# Recognition of SsgB by an antibody Fv

SsgB is a sporulation-specific cell division protein of actinomycetes. The site considered here consisted mostly of β-strands, with adjoining loops.

Target sequence: MNTTVSCELHLRLVVSSESSLPVPAGLRYDTADPYAVHATFHTGAEETVEWVFARDLLAEGLHRPTGTGDVRVWPSRSHGQGVVCIALSSPEGEALLEAPARALESFLKRTDAAVPPGTEHRHFDLDQELSHILAES

Starting Fv: VH: QVQLVQSGAEVKKPGASVKVSCKASGYSFKYDYINWVRQATGQGLEWMGWIFPGDGETGYAQKFQGRVTMTRNTSISTAYMELSSLRSEDTAVYYCARLTPSLFGKYRLYWGQGTTVTVSS VL: QSVLTQPPSVSAAPGQKVTISCSGSSSNIGRFSVSWYQQLPGTAPKLLIYDNNKRPSGIPDRFSGSKSGTSATLGITGLQTGDEADYYCGTLDPSGNVRLVFGGGTKLTVL

Predicted complex (target, then binder):
Amino acid sequence: MNTTVSCELHLRLVVSSESSLPVPAGLRYDTADPYAVHATFHTGAEETVEWVFARDLLAEGLHRPTGTGDVRVWPSRSHGQGVVCIALSSPEGEALLEAPARALESFLKRTDAAVPPGTEHRHFDLDQELSHILAES
Amino acid sequence: QVQLVQSGAEVKKPGASVKVSCKASGYSFKYDYINWVRQATGQGLEWMGWIFPGDGETGYAQKFQGRVTMTRNTSISTAYMELSSLRSEDTAVYYCARLTPSLFGKYRLYWGQGTTVTVSS
Amino acid sequence: QSVLTQPPSVSAAPGQKVTISCSGSSSNIGRFSVSWYQQLPGTAPKLLIYDNNKRPSGIPDRFSGSKSGTSATLGITGLQTGDEADYYCGTLDPSGNVRLVFGGGTKLTVL
Repeated sequence: MNTTVSCELHLRLVVSSESSLPVPAGLRYDTADPYAVHATFHTGAEETVEWVFARDLLAEGLHRPTGTGDVRVWPSRSHGQGVVCIALSSPEGEALLEAPARALESFLKRTDAAVPPGTEHRHFDLDQELSHILAES
Repeated sequence: QVQLVQSGAEVKKPGASVKVSCKASGYSFKYDYINWVRQATGQGLEWMGWIFPGDGETGYAQKFQGRVTMTRNTSISTAYMELSSLRSEDTAVYYCARLTPSLFGKYRLYWGQGTTVTVSS
Repeated sequence: QSVLTQPPSVSAAPGQKVTISCSGSSSNIGRFSVSWYQQLPGTAPKLLIYDNNKRPSGIPDRFSGSKSGTSATLGITGLQTGDEADYYCGTLDPSGNVRLVFGGGTKLTVL
């Protein structure tokens, strides 16, 4: 069974020590791709930007600094509110995002309910699994 | 398709106020800044301020602080700019513009068609 | 005056090439992409270049843009009399609140 967990978030793109810009984003988790969280950043009707995060990277980042390569995640505070900082690197440059910690945590708890951590390997494409089962005598 | 449709031309006397509307369509209105920019005849583009429709927060250029008020009505996806104590120097075309930021320093800017405001006695 | 500096005017003959410069700072042009606008006499500004060097649909490839460090350049080749216009660069500036900033404009005359 394939289900999708999603939410809309208001991220903040940090542009200086004093200012940030809102970046609307959607998070999506499909049980058929159980290790990944897809984030879509909206830039208007013409374009969207998509990043894929390991679910366990985001979950660890709620509590302690984590990440390698082009994604780093760590907990922090902004204006008295708990946030999760997400640093992204690409050939186009660097970006520092702040996500509301409670909203990200709530989303991840919903994904955990759909596919408990450690059971991800059991959530393969059902048609592929059925084909394997039917091929056994 | 993103569209910003502004109210029609206005003729005002000195000392009056004007309120220009900007109706947005084709996107989620409350998530992107609406900026107001004006241009007097033969002059350059002059940024006046912005409003974030989600919470109504505003930032005004110092020149207009105290005379400009930017508001919105999210239920009809409309932003407003009101300029008070009008002078002849306020005669200009007033534009609203949607700012959609993205990652890595990119952004998109979508302009309304402009509203001519004439201040004359 | 303007946060971004442009030459006040440029001129060239039909068929020639011109460039228009736009100088800013590390906090604006150095951090955010640059847009260019064409304003024909008596009309609203029209987007000509976005994201430093990209053209919207309908803009011919004789219009080009580039950015290096804290400066940007608009290039126009094959000049036509219809290109006579004011040209503005624009970007974001995070000084205080994030705001739109524009150059003072460059008047192009095609002789």

All structures and outcomes described here were computed from models of the interface, not measured. Antibody residues are labelled VH or VL and numbered sequentially along each chain; residues without a chain label belong to SsgB. Each step was compared with the parent sequence, the best design up to that point.

## The strand face around Pro22 and Val15

Step 1 introduced VH p.Tyr33Phe/p.Phe52Leu, where both original rings lay against Pro22. The swap was predicted to make a stronger binder and was carried forward. Both new side chains kept Pro22, while VH Phe33 added Leu21 and VH Leu52 added Pro24. VH Glu57 gained a salt bridge to Arg12, although CDR-H3 lost some packing on Leu21 and Thr43. The smaller side chains may together have let the Fv settle closer to the strand.

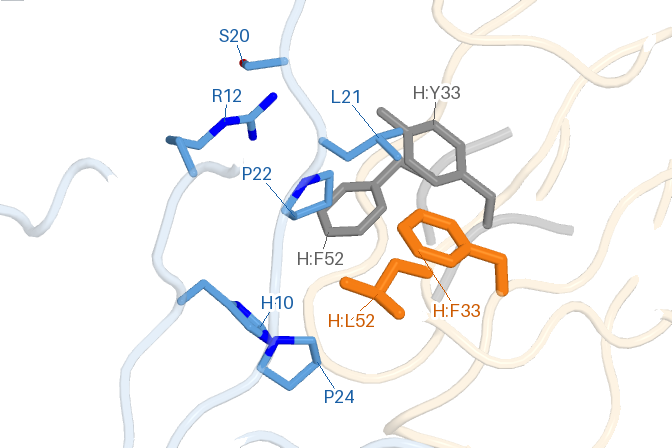
VH p.Tyr33Phe/p.Phe52Leu beside Leu21, Pro22 and Pro24, with old side chains gray, new ones orange and target residues blue. Only one of the repeated predictions is pictured each time, with dashes for its possible hydrogen bonds; the text follows the consensus of the predictions, so the two can differ.

Step 2 combined VH p.Tyr27Glu with VL p.Arg31Ala. The tyrosine had grazed Ala45; the arginine had rested on Val15 and hydrogen-bonded to its backbone. Carrying both, the Fv was expected to bind more weakly than its parent. Neither new residue held a steady contact, and VL Pro94 and VL Val98 also lost Val15, suggesting that the arginine had secured this edge.

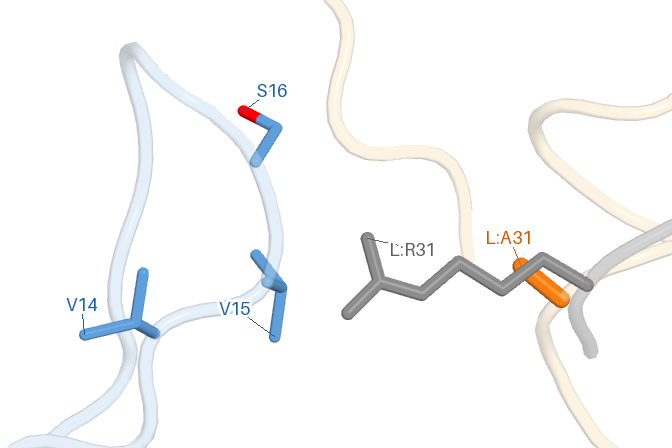
VL p.Arg31Ala near Val14, Val15 and Ser16.

## CDR-H3 and the CDR-H1 rim

Step 3 made VH p.Asp32Phe/p.Leu103Trp. The aspartate had brushed Thr43 and Gly44, and the leucine had met Phe41. The variant was predicted to be far less able to bind. No reliable binding arrangement emerged; crowding by either large ring was a possible cause.

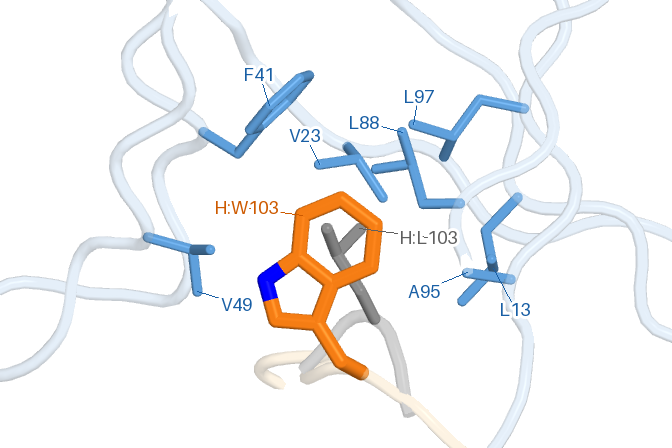
VH p.Leu103Trp among Leu13, Phe41, Val49 and Leu97.

Step 4, VH p.Lys30Thr, replaced a lysine that had no lasting target contact. The computed consequence for complex formation was negligible, and the parent was retained. The threonine only skimmed Pro24, consistent with a peripheral position.

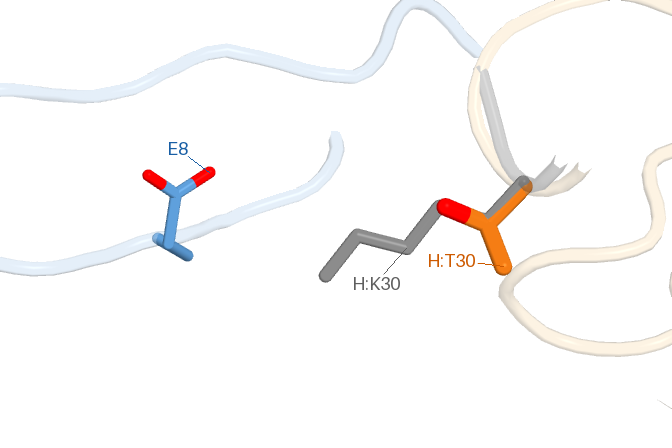
VH p.Lys30Thr shown with Glu8.

Step 5 introduced VH p.Leu103Val/p.Phe104Arg. The leucine had contacted Phe41, while the phenylalanine had lain across Trp51, Ser90 and Glu92 through Ala95. With these substitutions, the modelled complex appeared far less stable, and the Fv could not be placed with confidence. Shortening one hydrophobic side chain and charging its neighbour probably spoiled the fit of the loop tip.

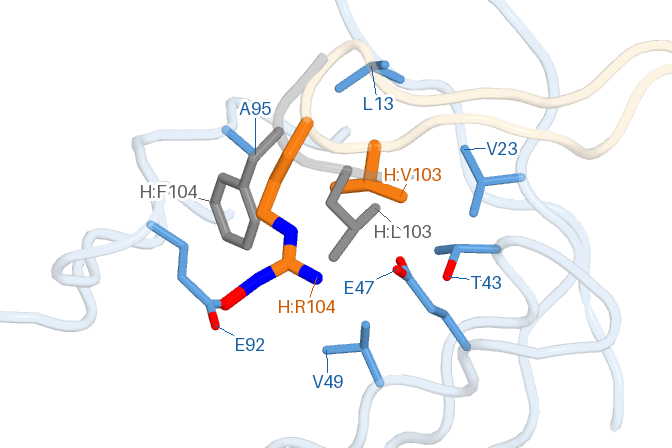
VH p.Leu103Val/p.Phe104Arg near Leu13, Val49, Glu92 and Ala95.

## Arg12 and the patch from Val15 to Leu21

Step 6, VH p.Glu57Tyr, replaced a glutamate that paired with Arg12 and touched Pro22. For predicted binding, this was harmful. The tyrosine kept Pro22 but lacked the salt bridge, and VH Phe33 lost Leu21. A new hydrogen bond from the VL Gly96 backbone to Ser19 apparently could not make up for the missing charge pair.

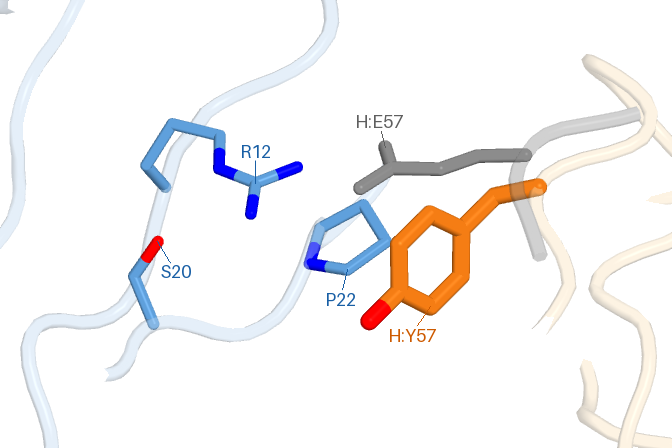
VH p.Glu57Tyr beside Arg12, Ser20 and Pro22.

Step 7 made VL p.Pro94Leu. The proline had leaned on Val15, with its backbone hydrogen-bonded to Ser19. Swapping in leucine was predicted to leave a much weaker binder. The leucine still reached Val15, but the hydrogen bond disappeared and VL Phe32 lost Val15. Proline's ring restricts the backbone and may have held CDR-L3 in a suitable shape.

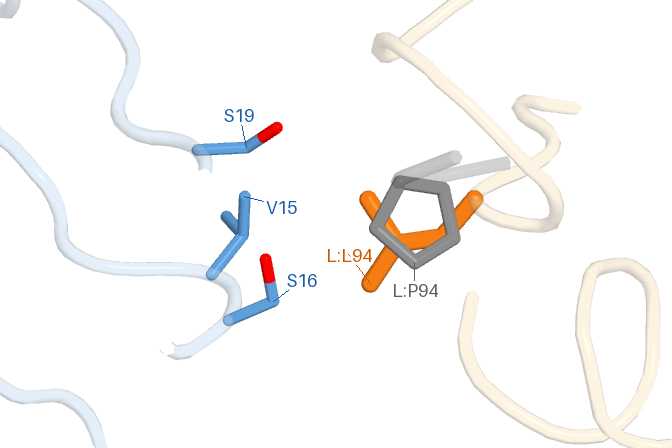
VL p.Pro94Leu beside Val15, Ser16 and Ser19.

Step 8 paired VH p.Arg98Ser with VL p.Val98Leu. The arginine had lightly touched Gly44 and Ala45; the valine had bridged Val15 and Leu21. Carrying this pair, the Fv was expected to bind far more weakly than its parent. The serine made no steady contact, the leucine kept only Leu21, and the Fv shifted, separating VH Leu52 from Pro24. Either substitution could have caused the movement.

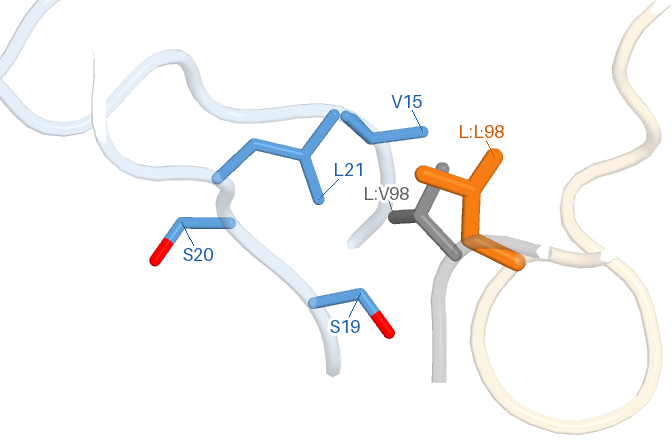
VL p.Val98Leu near Val15 and Leu21.

Step 9 joined VH p.Glu57Asp to VL p.Pro94Ile, altering the partners of Arg12 and Ser19, respectively. The modelled variant was less able to bind. The aspartate made no steady contact, the isoleucine held only Val15, and the Fv again moved. Aspartate was probably too short to reach Arg12 despite its charge, though its effect could not be separated from that of losing the proline.

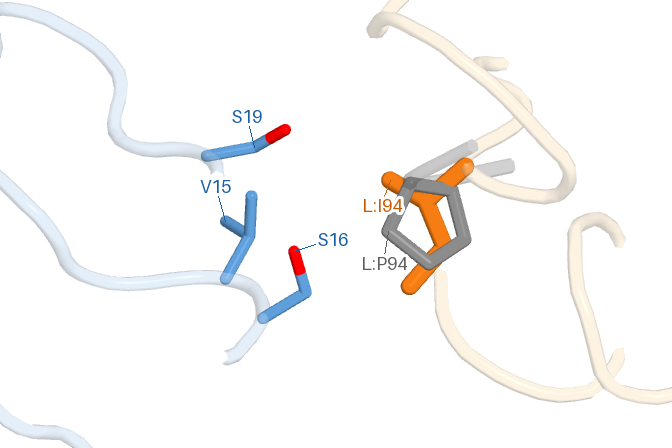
VL p.Pro94Ile beside Val15, Ser16 and Ser19.

Step 10 combined VH p.Trp50Leu with VL p.Val98Tyr. The tryptophan had covered Leu21 and Pro22, and the valine Val15 and Leu21. The predicted consequence for complex formation was a large loss, with no dependable placement of the Fv. Removing bulk on one side of Leu21 while adding it on another may have disrupted the shape match.

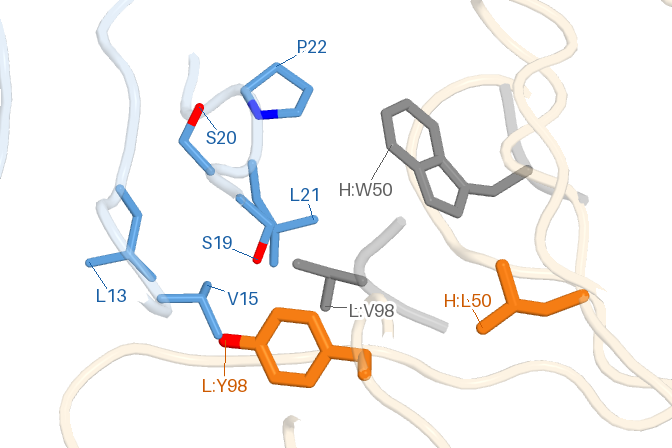
VH p.Trp50Leu and VL p.Val98Tyr around Val15, Leu21 and Pro22.

## The Thr43–Gly44 loop and the surface near Phe41

Step 11, VH p.Asp32Ser, changed the aspartate that had brushed Thr43 and Gly44. With serine, the modelled complex appeared more stable, and this became the parent sequence. Both VH Ser32 and VH Arg98 now hydrogen-bonded to the Gly44 backbone, and VH Leu103 gained Thr43. A small, neutral hydroxyl can donate as well as accept hydrogen bonds, and probably suited this backbone better than a carboxylate.

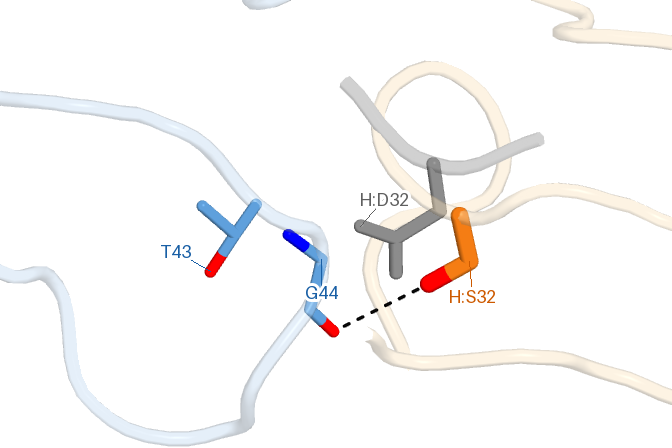
VH p.Asp32Ser beside Thr43 and Gly44.

Step 12 made VH p.Leu103Asn, where the leucine had nestled against Phe41 and Thr43. For predicted binding, this was very harmful, and no trustworthy arrangement was found. Asparagine is close to leucine in size, so the likely difficulty was a polar amide in hydrophobic surroundings.

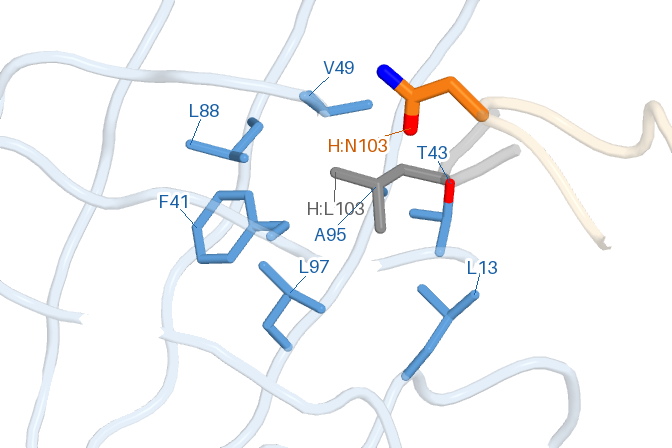
VH p.Leu103Asn among Leu13, Phe41, Thr43 and Val49.

Step 13 introduced VH p.Leu103Tyr/p.Phe104Tyr. The leucine had met Phe41 and Thr43; the phenylalanine had spanned Trp51, Leu88, Ser90 and Glu92 through Ala95. The swap was predicted to give a far weaker binder. VH Tyr103 reached Leu13, Val49 and Ala95 instead and hydrogen-bonded to Trp51. VH Tyr104 bonded to Ser90 but lost Trp51, Leu88 and Ala95. The new bonds apparently did not repay the altered packing and the cost of taking hydroxyls out of water.

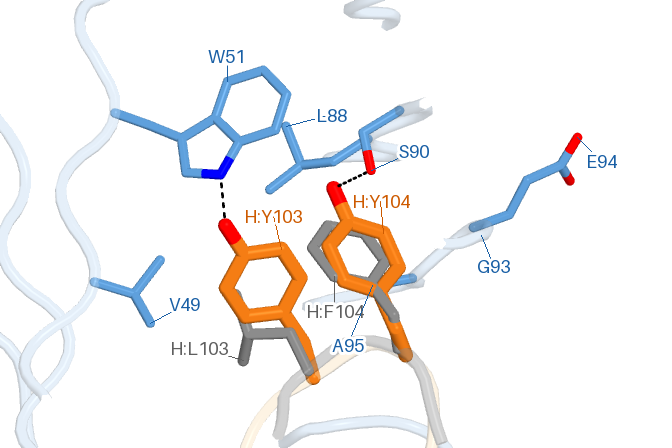
VH p.Leu103Tyr/p.Phe104Tyr near Val49, Trp51, Ser90 and Ala95.

## CDR-L3 and CDR-H3 around Ser19 and Leu21

Step 14, VL p.Pro94Thr, replaced the proline that now touched Val15 and Ser16 and bonded to Ser19. Carrying threonine, the Fv was expected to bind much more weakly than its parent. The new residue kept only Val15, and although VL Gly96 picked up Ser19, VH Arg98 lost its bond to Gly44. Leucine, isoleucine and threonine had all preserved the Val15 contact, which pointed to backbone shape as the proline's contribution.

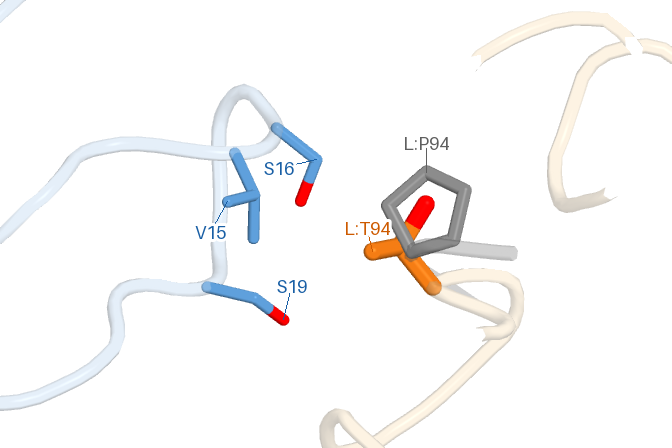
VL p.Pro94Thr beside Val15, Ser16 and Ser19.

Step 15 paired VH p.Pro101Ile with VL p.Asn52Asp. The proline's backbone had hydrogen-bonded to Thr43, while the asparagine had no steady contact. The variant was predicted to be better able to bind and became the parent sequence. VH Ile101 lay against Leu21 and formed a backbone-to-backbone hydrogen bond with Thr43; VL Asp52 remained unengaged. Isoleucine, with its hydrophobic reach and free backbone NH, seemed the likelier contributor, but neither substitution was tested alone.

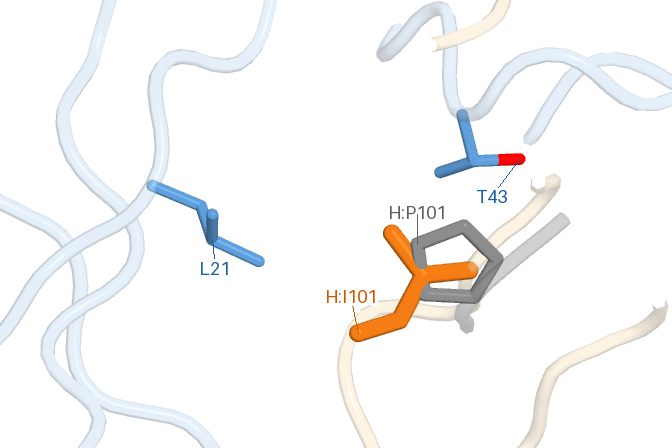
VH p.Pro101Ile with Leu21 and Thr43.

Step 16 made VH p.Ile101Arg/p.Leu103Asn. The isoleucine had covered Leu21 and bonded to Thr43, and the leucine had met Phe41 and Thr43. The computed consequence for complex formation was a large loss. VH Arg101 kept backbone bonding to Thr43 but lost Leu21, and VH Asn103 merely grazed Val49 and Glu92. VH Phe104 gave up Ser90, Glu92 and Gly93 for Leu13. Given step 12, the asparagine alone might have explained the result.

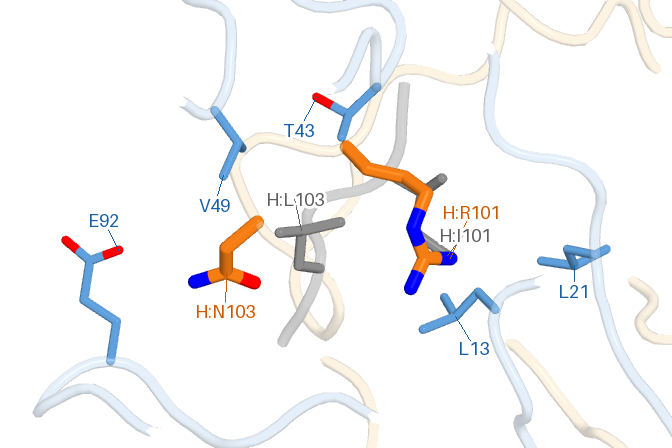
VH p.Ile101Arg/p.Leu103Asn near Leu21, Thr43, Val49 and Glu92, with the parent superimposed on the variant's pose.

## The whole interface

The best design came from step 15 and was predicted to bind far better than the starting Fv. It carried VH p.Asp32Ser/p.Tyr33Phe/p.Phe52Leu/p.Pro101Ile and VL p.Asn52Asp.

Final Fv: VH: QVQLVQSGAEVKKPGASVKVSCKASGYSFKYSFINWVRQATGQGLEWMGWILPGDGETGYAQKFQGRVTMTRNTSISTAYMELSSLRSEDTAVYYCARLTISLFGKYRLYWGQGTTVTVSS VL: QSVLTQPPSVSAAPGQKVTISCSGSSSNIGRFSVSWYQQLPGTAPKLLIYDDNKRPSGIPDRFSGSKSGTSATLGITGLQTGDEADYYCGTLDPSGNVRLVFGGGTKLTVL

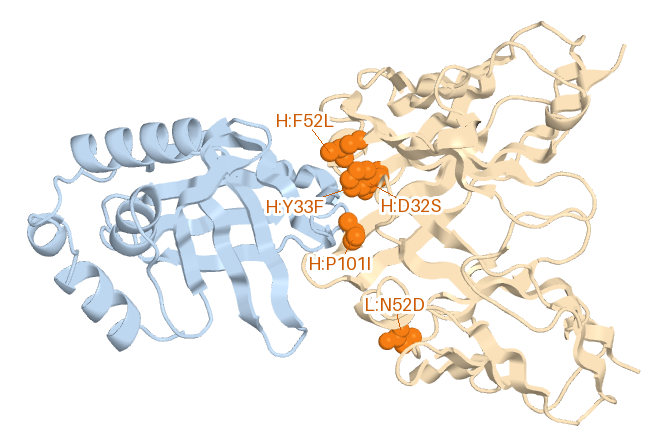
The final complex, with SsgB pale blue, the Fv pale orange and the side chains that differ from the start as orange spheres.

The predictions favored closely fitted hydrophobic cover for Leu21, Pro22 and Pro24, shared among VH Phe33, VH Trp50, VH Leu52, VH Ile101 and VL Val98. At the CDR-H3 tip, they favored aliphatic VH Leu103 against Phe41 and aromatic VH Phe104 across Ser90 and Glu92 through Ala95. Most of these preferences rested on paired substitutions.

Around this packing, the models preferred a small hydroxyl at VH position 32 for the Gly44 backbone, a glutamate at VH position 57 long enough to reach Arg12, and proline at VL position 94. Less directly, they supported keeping VL Arg31 and VH Arg98 for their bonds to the target backbone. They argued against polar or oversized residues at the CDR-H3 tip, extra bulk at VL position 98, and giving up established packing or the Arg12 salt bridge for new hydrogen bonds.